Researcher: The target is sporulation protein YabP from Bacillota: MPMQDDKNTVKKVHNIILEDRRSLTVSGVSDVDSFDEQTVMLYTELGELTIRGTDLHMNKLNVETGDVSIEGNISSLSYQDEVPRGSGGFMGRLFR

The starting nanobody, numbered sequentially like the target, is: QVQLQESGGGLVQPGGSLRLSCAASGRISVILKASWFRQAPGKEREFVATAMWLSGRTFYADSVQGRFTVSRDNAKNTVYLQMNSLKPEDTAVYYCAILVLTEDGRTADYWGQGTQVTVSS

All structures and binding changes here are computed predictions, not laboratory measurements.

The first candidate carries A34E and R106K. Ala34 in CDR1 has no steady contact. Arg106 in CDR3 forms salt bridges with target Glu37 and Asp55, hydrogen-bonds to Leu56's backbone and rests on His57. What is predicted for complex formation?

Modeller: It is predicted to be disfavoured. Lys106 keeps only target Glu37 and His57, Glu34 finds no partner, and binder Leu54 loses its backbone hydrogen bond to target Asp31. Lysine may span fewer partners than arginine, but either mutation could be responsible.

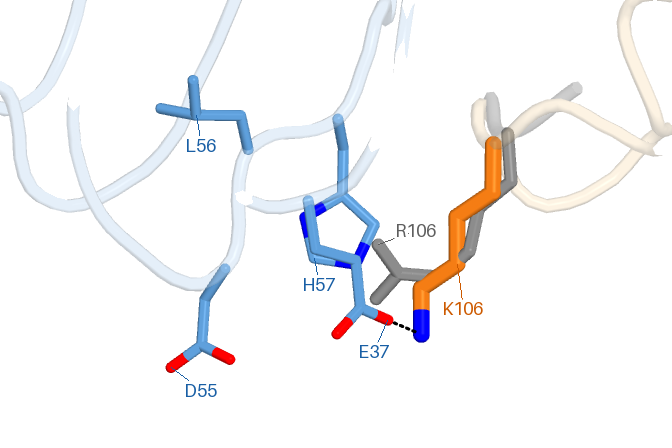
R106K beside target Glu37, Asp55, Leu56 and His57, with the old side chain gray, the new one orange and target residues blue. Dashes in these pictures mark polar contacts in a single prediction; a bond that most other predictions lack is treated as absent in the text.

Researcher: Ser55 in CDR2 hydrogen-bonds to target Asp31 through both backbone and side chain, and Ala97 in CDR3 touches target Phe95. Do S55N and A97T reduce predicted binding?

Modeller: Yes, they reduce it. Asn55 reaches target Ser30 but keeps only the backbone bond to Asp31. Thr97 and binder Trp111 both lose target Phe95. Either site could explain the decline.

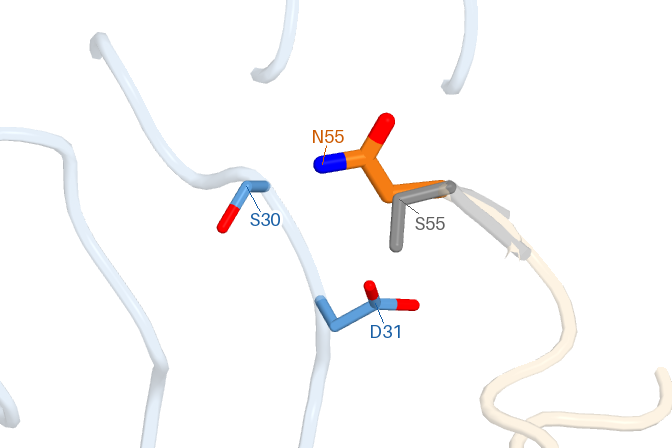
S55N with target Ser30 and Asp31.

Researcher: In CDR3, Leu99 grazes target Asp33, Ser34 and Leu94, while Leu101 lies against Met58 and Leu61. Do L99H and L101A strengthen the modelled hold?

Modeller: No, predicted binding stays roughly where it was. His99 meets target Ser34 and Phe95, Ala101 touches Phe35 instead of its old partners, and binder Lys33 bonds to target Arg93's backbone. Gains may offset losses. The parent stays.

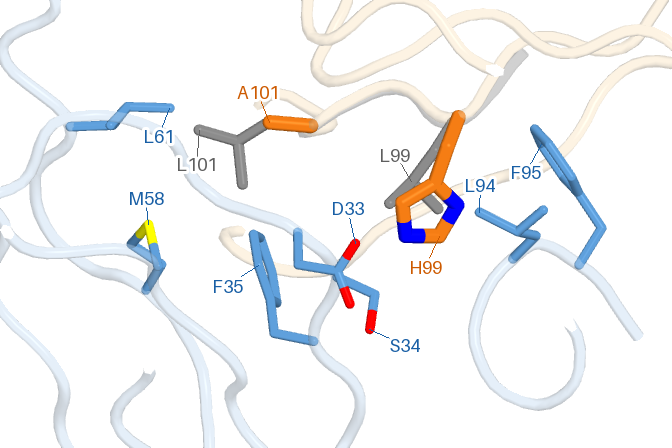
L99H and L101A with target Ser34, Phe35, Met58, Leu61 and Phe95.

Researcher: Met52 in CDR2 rests on target Asp31 and Tyr43. What happens to predicted affinity with M52N?

Modeller: Predicted affinity falls. Asn52 hydrogen-bonds to target Asp31 and Arg96's backbone, but the pose shifts, separating binder Leu32 from target Val32 and binder Phe37 from target Phe95. New polar contacts apparently fail to replace the nonpolar packing.

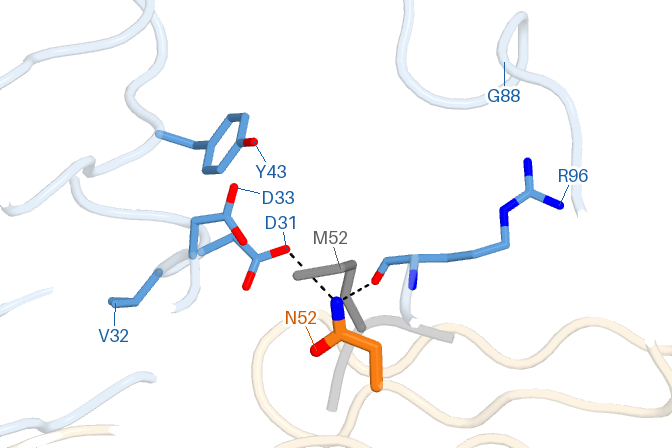
M52N with target Asp31, Tyr43 and Arg96.

Researcher: Take A34G, at the CDR1 position without steady contacts, and L101F, against target Met58 and Leu61. Is this candidate predicted to bind worse than the parent?

Modeller: No, it is predicted to bind better and becomes the parent. Phe101 keeps both partners, Gly34 contacts nothing steadily, and binder Leu99 settles on target Ser34. Binder Arg106 loses both salt bridges, and Gly105 its backbone bond to target Met58. The ring may cover that hydrophobic patch better, though glycine could also contribute.

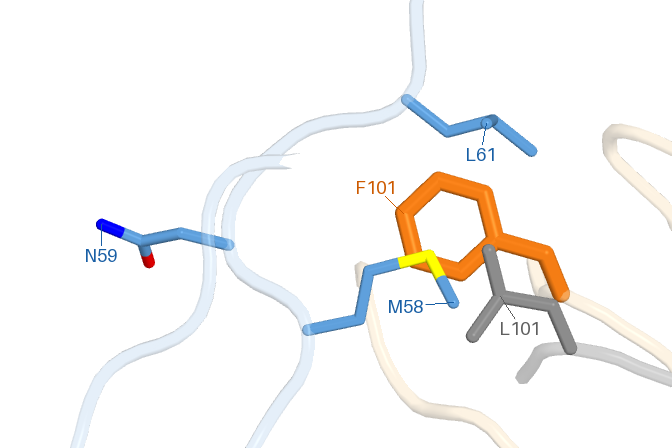
L101F with target Met58, Asn59 and Leu61.

Researcher: Ser35 in CDR1 touches target Phe95. How should S35G affect complex formation?

Modeller: Complex formation is predicted to be disfavoured. Gly35 hardly reaches target Phe95, and binder Leu99 leaves target Ser34, although the Gly105 bond and one Arg106 salt bridge return. Serine's small side chain probably helps seat Phe95.

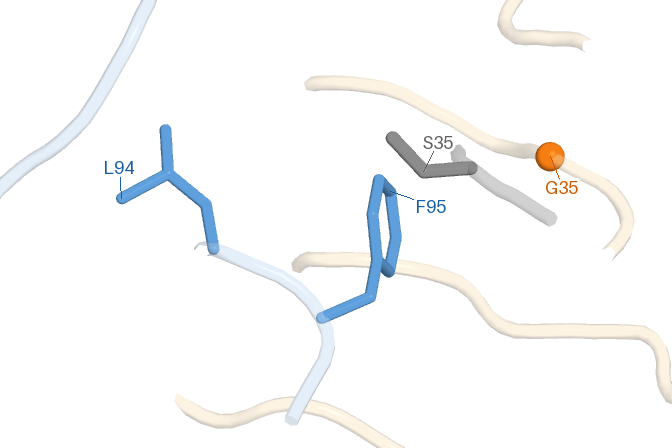
S35G with target Leu94 and Phe95.

Researcher: Lys33 in CDR1 forms a salt bridge with target Asp33, hydrogen-bonds to its backbone, and lies against it and Phe95. Does K33L reduce predicted binding?

Modeller: Yes, sharply, and no reliable arrangement emerges for the complex. Leucine can make neither the salt bridge nor a side-chain hydrogen bond, which suggests lysine's charged tip is an anchor.

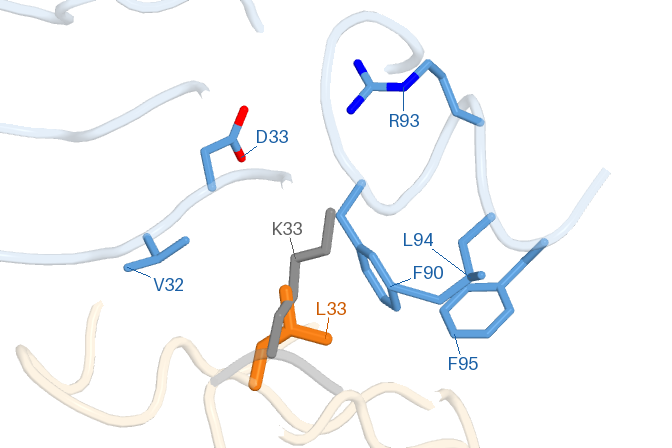
K33L with target Val32, Asp33 and Phe95.

Researcher: Gly105 in CDR3 only brushes target Met58. Does G105L strengthen the modelled hold?

Modeller: Yes, predicted binding strengthens, and this becomes the parent. Leu105 only skims target Met58 and Asn59. Binder Phe59 gains target Arg93, while binder Phe47 loses target Met91. These contacts don't explain the gain, though replacing glycine might steady the loop.

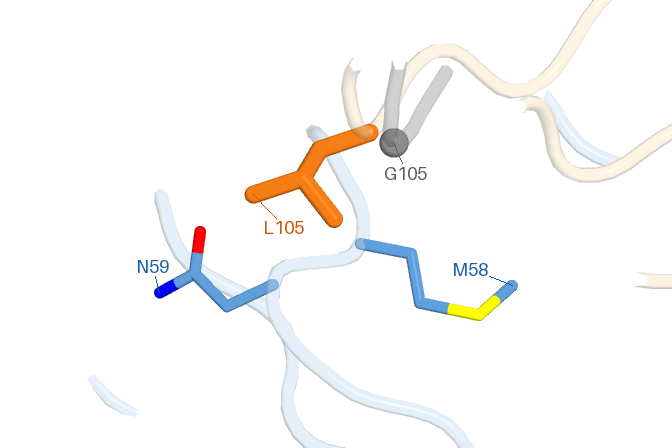
G105L with target Met58 and Asn59.

Researcher: Asp109 in CDR3 sits against target Phe95. What happens to predicted affinity with D109Y?

Modeller: Predicted affinity holds steady. Tyr109 touches target Ser34 as well as Phe95, while binder Phe59 loses target Arg93. The ring seems tolerated without a net benefit, and the parent is unchanged.

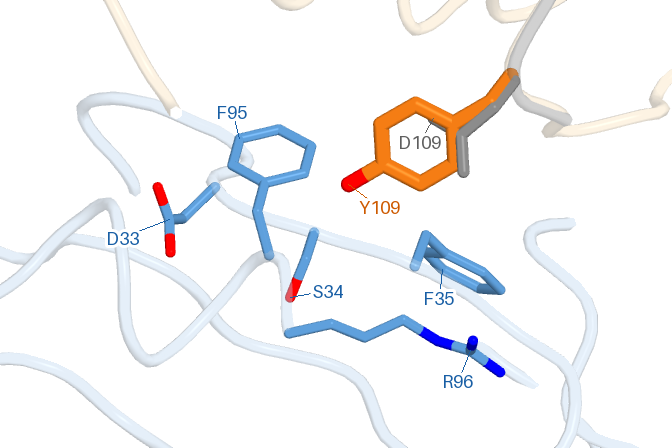
D109Y with target Ser34 and Phe95.

Researcher: In CDR2, Leu54 contacts target Ser30, Asp31 and Val63, with its backbone bonded to Asp31. Phe59 rests on target Arg93. Is a candidate with L54H and F59W predicted to bind worse?

Modeller: Yes, far worse in the prediction, with no dependable pose. Polar histidine may suit target Val63 poorly, or tryptophan may be too bulky, but the effects can't be separated.

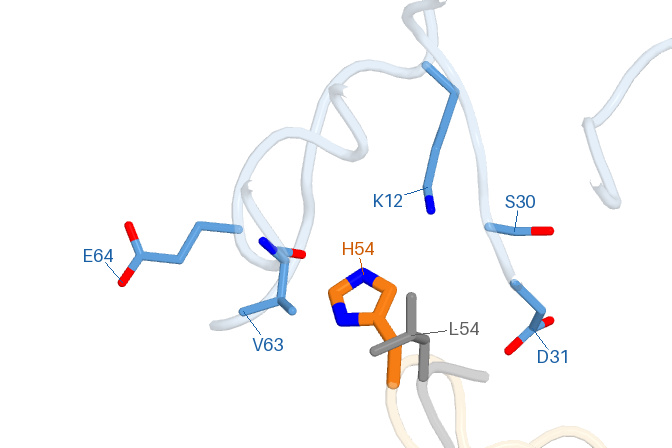
L54H with target Ser30, Asp31 and Val63.

Researcher: Leu32 in CDR1 lies against target Val32, and Thr107 in CDR3 against target Phe35 and Met58. What is predicted for complex formation with L32S and T107E?

Modeller: It is predicted to be strongly disfavoured, and the pose moves. Ser32 scarcely reaches target Val32. Glu107 keeps Phe35 and forms a salt bridge with target Arg93, but loses Met58. Both mutations raise polarity against hydrophobic partners, so either could be costly.

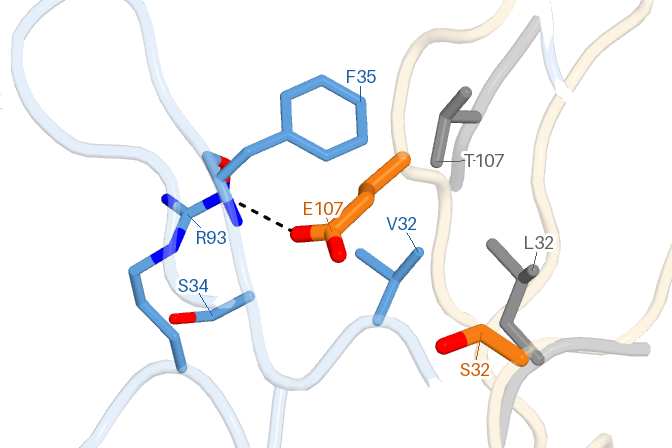
T107E and L32S with target Val32, Phe35 and Arg93, the old binder laid onto the new pose.

Researcher: Now S55T joins D109Y. Ser55 has its backbone and side-chain bonds to target Asp31, and Asp109 touches target Phe95. Does the pair reduce predicted binding?

Modeller: No, predicted binding increases, and both mutations enter the parent. Thr55 keeps those bonds and adds packing against target Ser30 and Asp31, while Tyr109 stays on Phe95. Since D109Y alone makes little difference, threonine's extra methyl group probably helps, alone or together with the tyrosine.

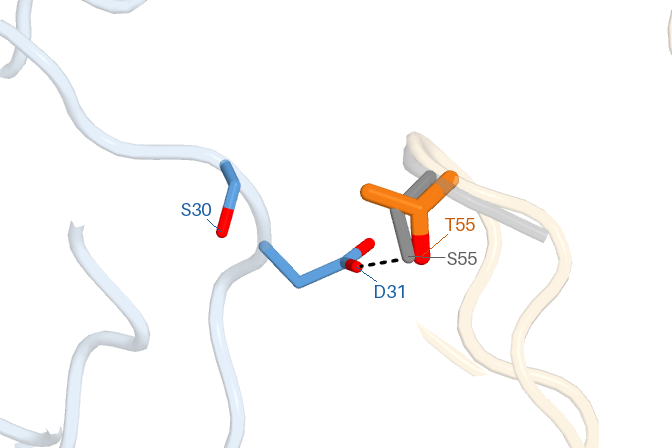
S55T with target Ser30 and Asp31.

Researcher: Thr55 now fits against target Ser30 and hydrogen-bonds to Asp31. Does T55I strengthen the modelled hold?

Modeller: No, predicted binding gets much weaker, and the complex has no trustworthy pose. Isoleucine is branched like threonine but is larger and lacks the hydroxyl. The side-chain bond to target Asp31, which serine also makes, is probably important.

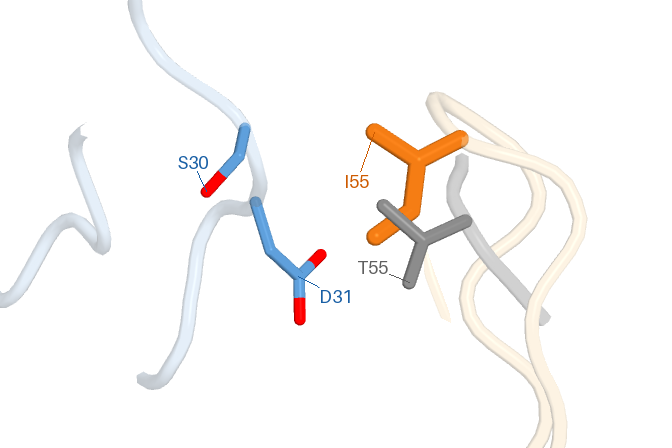
T55I with target Ser30 and Asp31.

Researcher: Leu54 covers target Ser30, Asp31 and Val63, and Leu99 touches target Ser34. What happens to predicted affinity with L54V and L99F?

Modeller: Predicted affinity falls. Val54 keeps its backbone bond to target Asp31 but stops packing against it. Phe99 adds target Phe35, and binder Trp53 and Thr107 gain hydrogen bonds. The shorter valine may matter, but the contacts don't settle the cause.

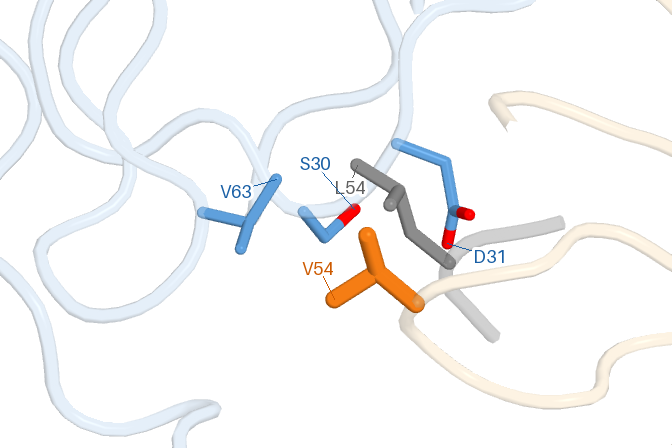
L54V with target Ser30, Asp31 and Val63.

Researcher: Phe101 covers target Met58 and Leu61, and Tyr109 meets target Phe95. Is a candidate with F101I and Y109P predicted to bind worse?

Modeller: Yes, its predicted binding is far worse, with a shifted pose. Ile101 loses target Leu61, Pro109 still touches Phe95, and binder Leu99 moves from target Ser34 to Phe95. Reduced hydrophobic coverage or proline distorting CDR3 could each explain it.

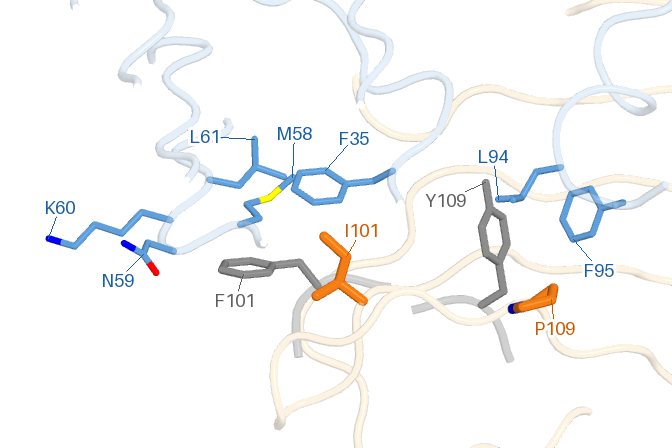
F101I and Y109P with target Met58, Leu61 and Phe95.

Researcher: In CDR2, Arg57 just grazes target Tyr43, and Phe59 now has no steady contact. How should R57D and F59S affect complex formation?

Modeller: Complex formation is predicted to be disfavoured, and the pose changes. Asp57 touches target Arg85 but comes close to the like-charged Asp31, while Ser59 brushes target Met91. Repulsion is plausible, though losing the ring may also count.

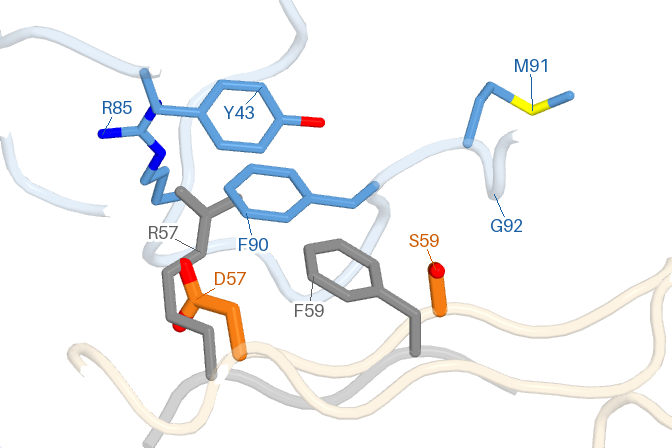
F59S and R57D with target Tyr43, Arg85 and Met91.

Researcher: Consider L54V with Y109H. Leu54 contacts target Ser30, Asp31 and Val63, and Tyr109 contacts Phe95. Do they reduce predicted binding?

Modeller: Yes, they reduce it. His109 keeps target Phe95, but Val54 retains only Val63 and the backbone bond to Asp31. Both valine candidates lose ground, hinting that leucine's reach matters, although neither isolates it.

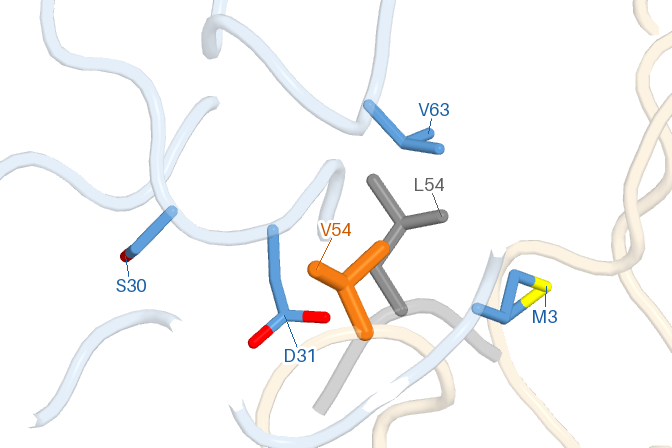
L54V with target Ser30, Asp31 and Val63.

Researcher: Phe101 rests on target Met58 and Leu61. Does F101W strengthen the modelled hold?

Modeller: No, predicted binding gets weaker. Trp101 keeps both partners, adds target Asn59 and Lys60, and hydrogen-bonds to Met58's backbone. The added contacts don't explain the decline, though the larger ring may fit less comfortably.

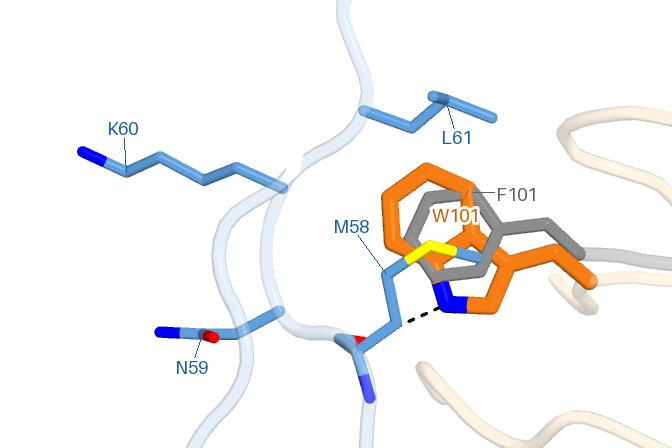
F101W with target Met58, Asn59, Lys60 and Leu61.

Researcher: Which design comes out best overall?

Modeller: The parent carrying A34G, S55T, L101F, G105L and D109Y. It is predicted to bind far better than the start, with a confidently modelled interface.

Its sequence is: QVQLQESGGGLVQPGGSLRLSCAASGRISVILKGSWFRQAPGKEREFVATAMWLTGRTFYADSVQGRFTVSRDNAKNTVYLQMNSLKPEDTAVYYCAILVFTEDLRTAYYWGQGTQVTVSS

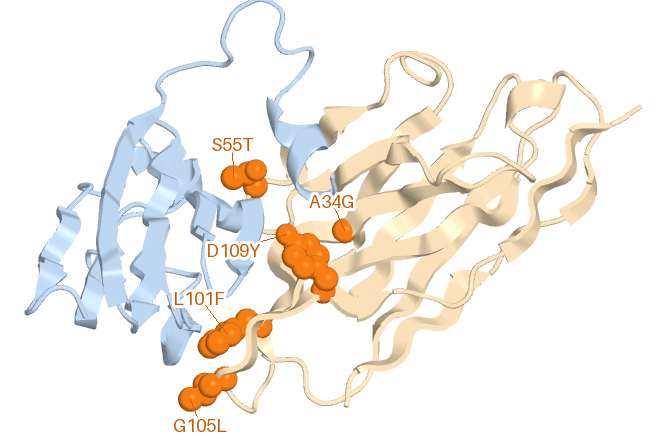
The whole final complex, with the target pale blue, the binder pale orange and side chains that differ from the start as orange spheres.

Researcher: What does this target want from a binder?

Modeller: The predictions favour polar anchors on the target's acidic strand, surrounded by nonpolar packing. Target Asp31 takes backbone hydrogen bonds from binder positions 54 and 55, plus a small hydroxyl side chain at 55, preferably threonine. Target Asp33 is best met by binder Lys33.

Around these, the favoured binder places Met52 on target Asp31, Leu32 on target Val32, Leu54 on target Val63, Phe101 on target Met58 and Leu61, and Thr107 on target Phe35 and Met58. Helical target Phe95 sits against binder Lys33, Phe37, Ala97 and Tyr109. Binder position 105 prefers leucine to glycine despite little contact.

The predictions argue against swapping the binder's anchors at 33 or 55 for purely hydrophobic residues, or using glycine at 35, asparagine at 52 or tryptophan at 101. Less certainly, since these come from paired mutations, they discourage shortening Leu54, introducing proline at 109 and placing an acid near target Asp31. Extra hydrogen bonds or salt bridges alone do not ensure better predicted binding.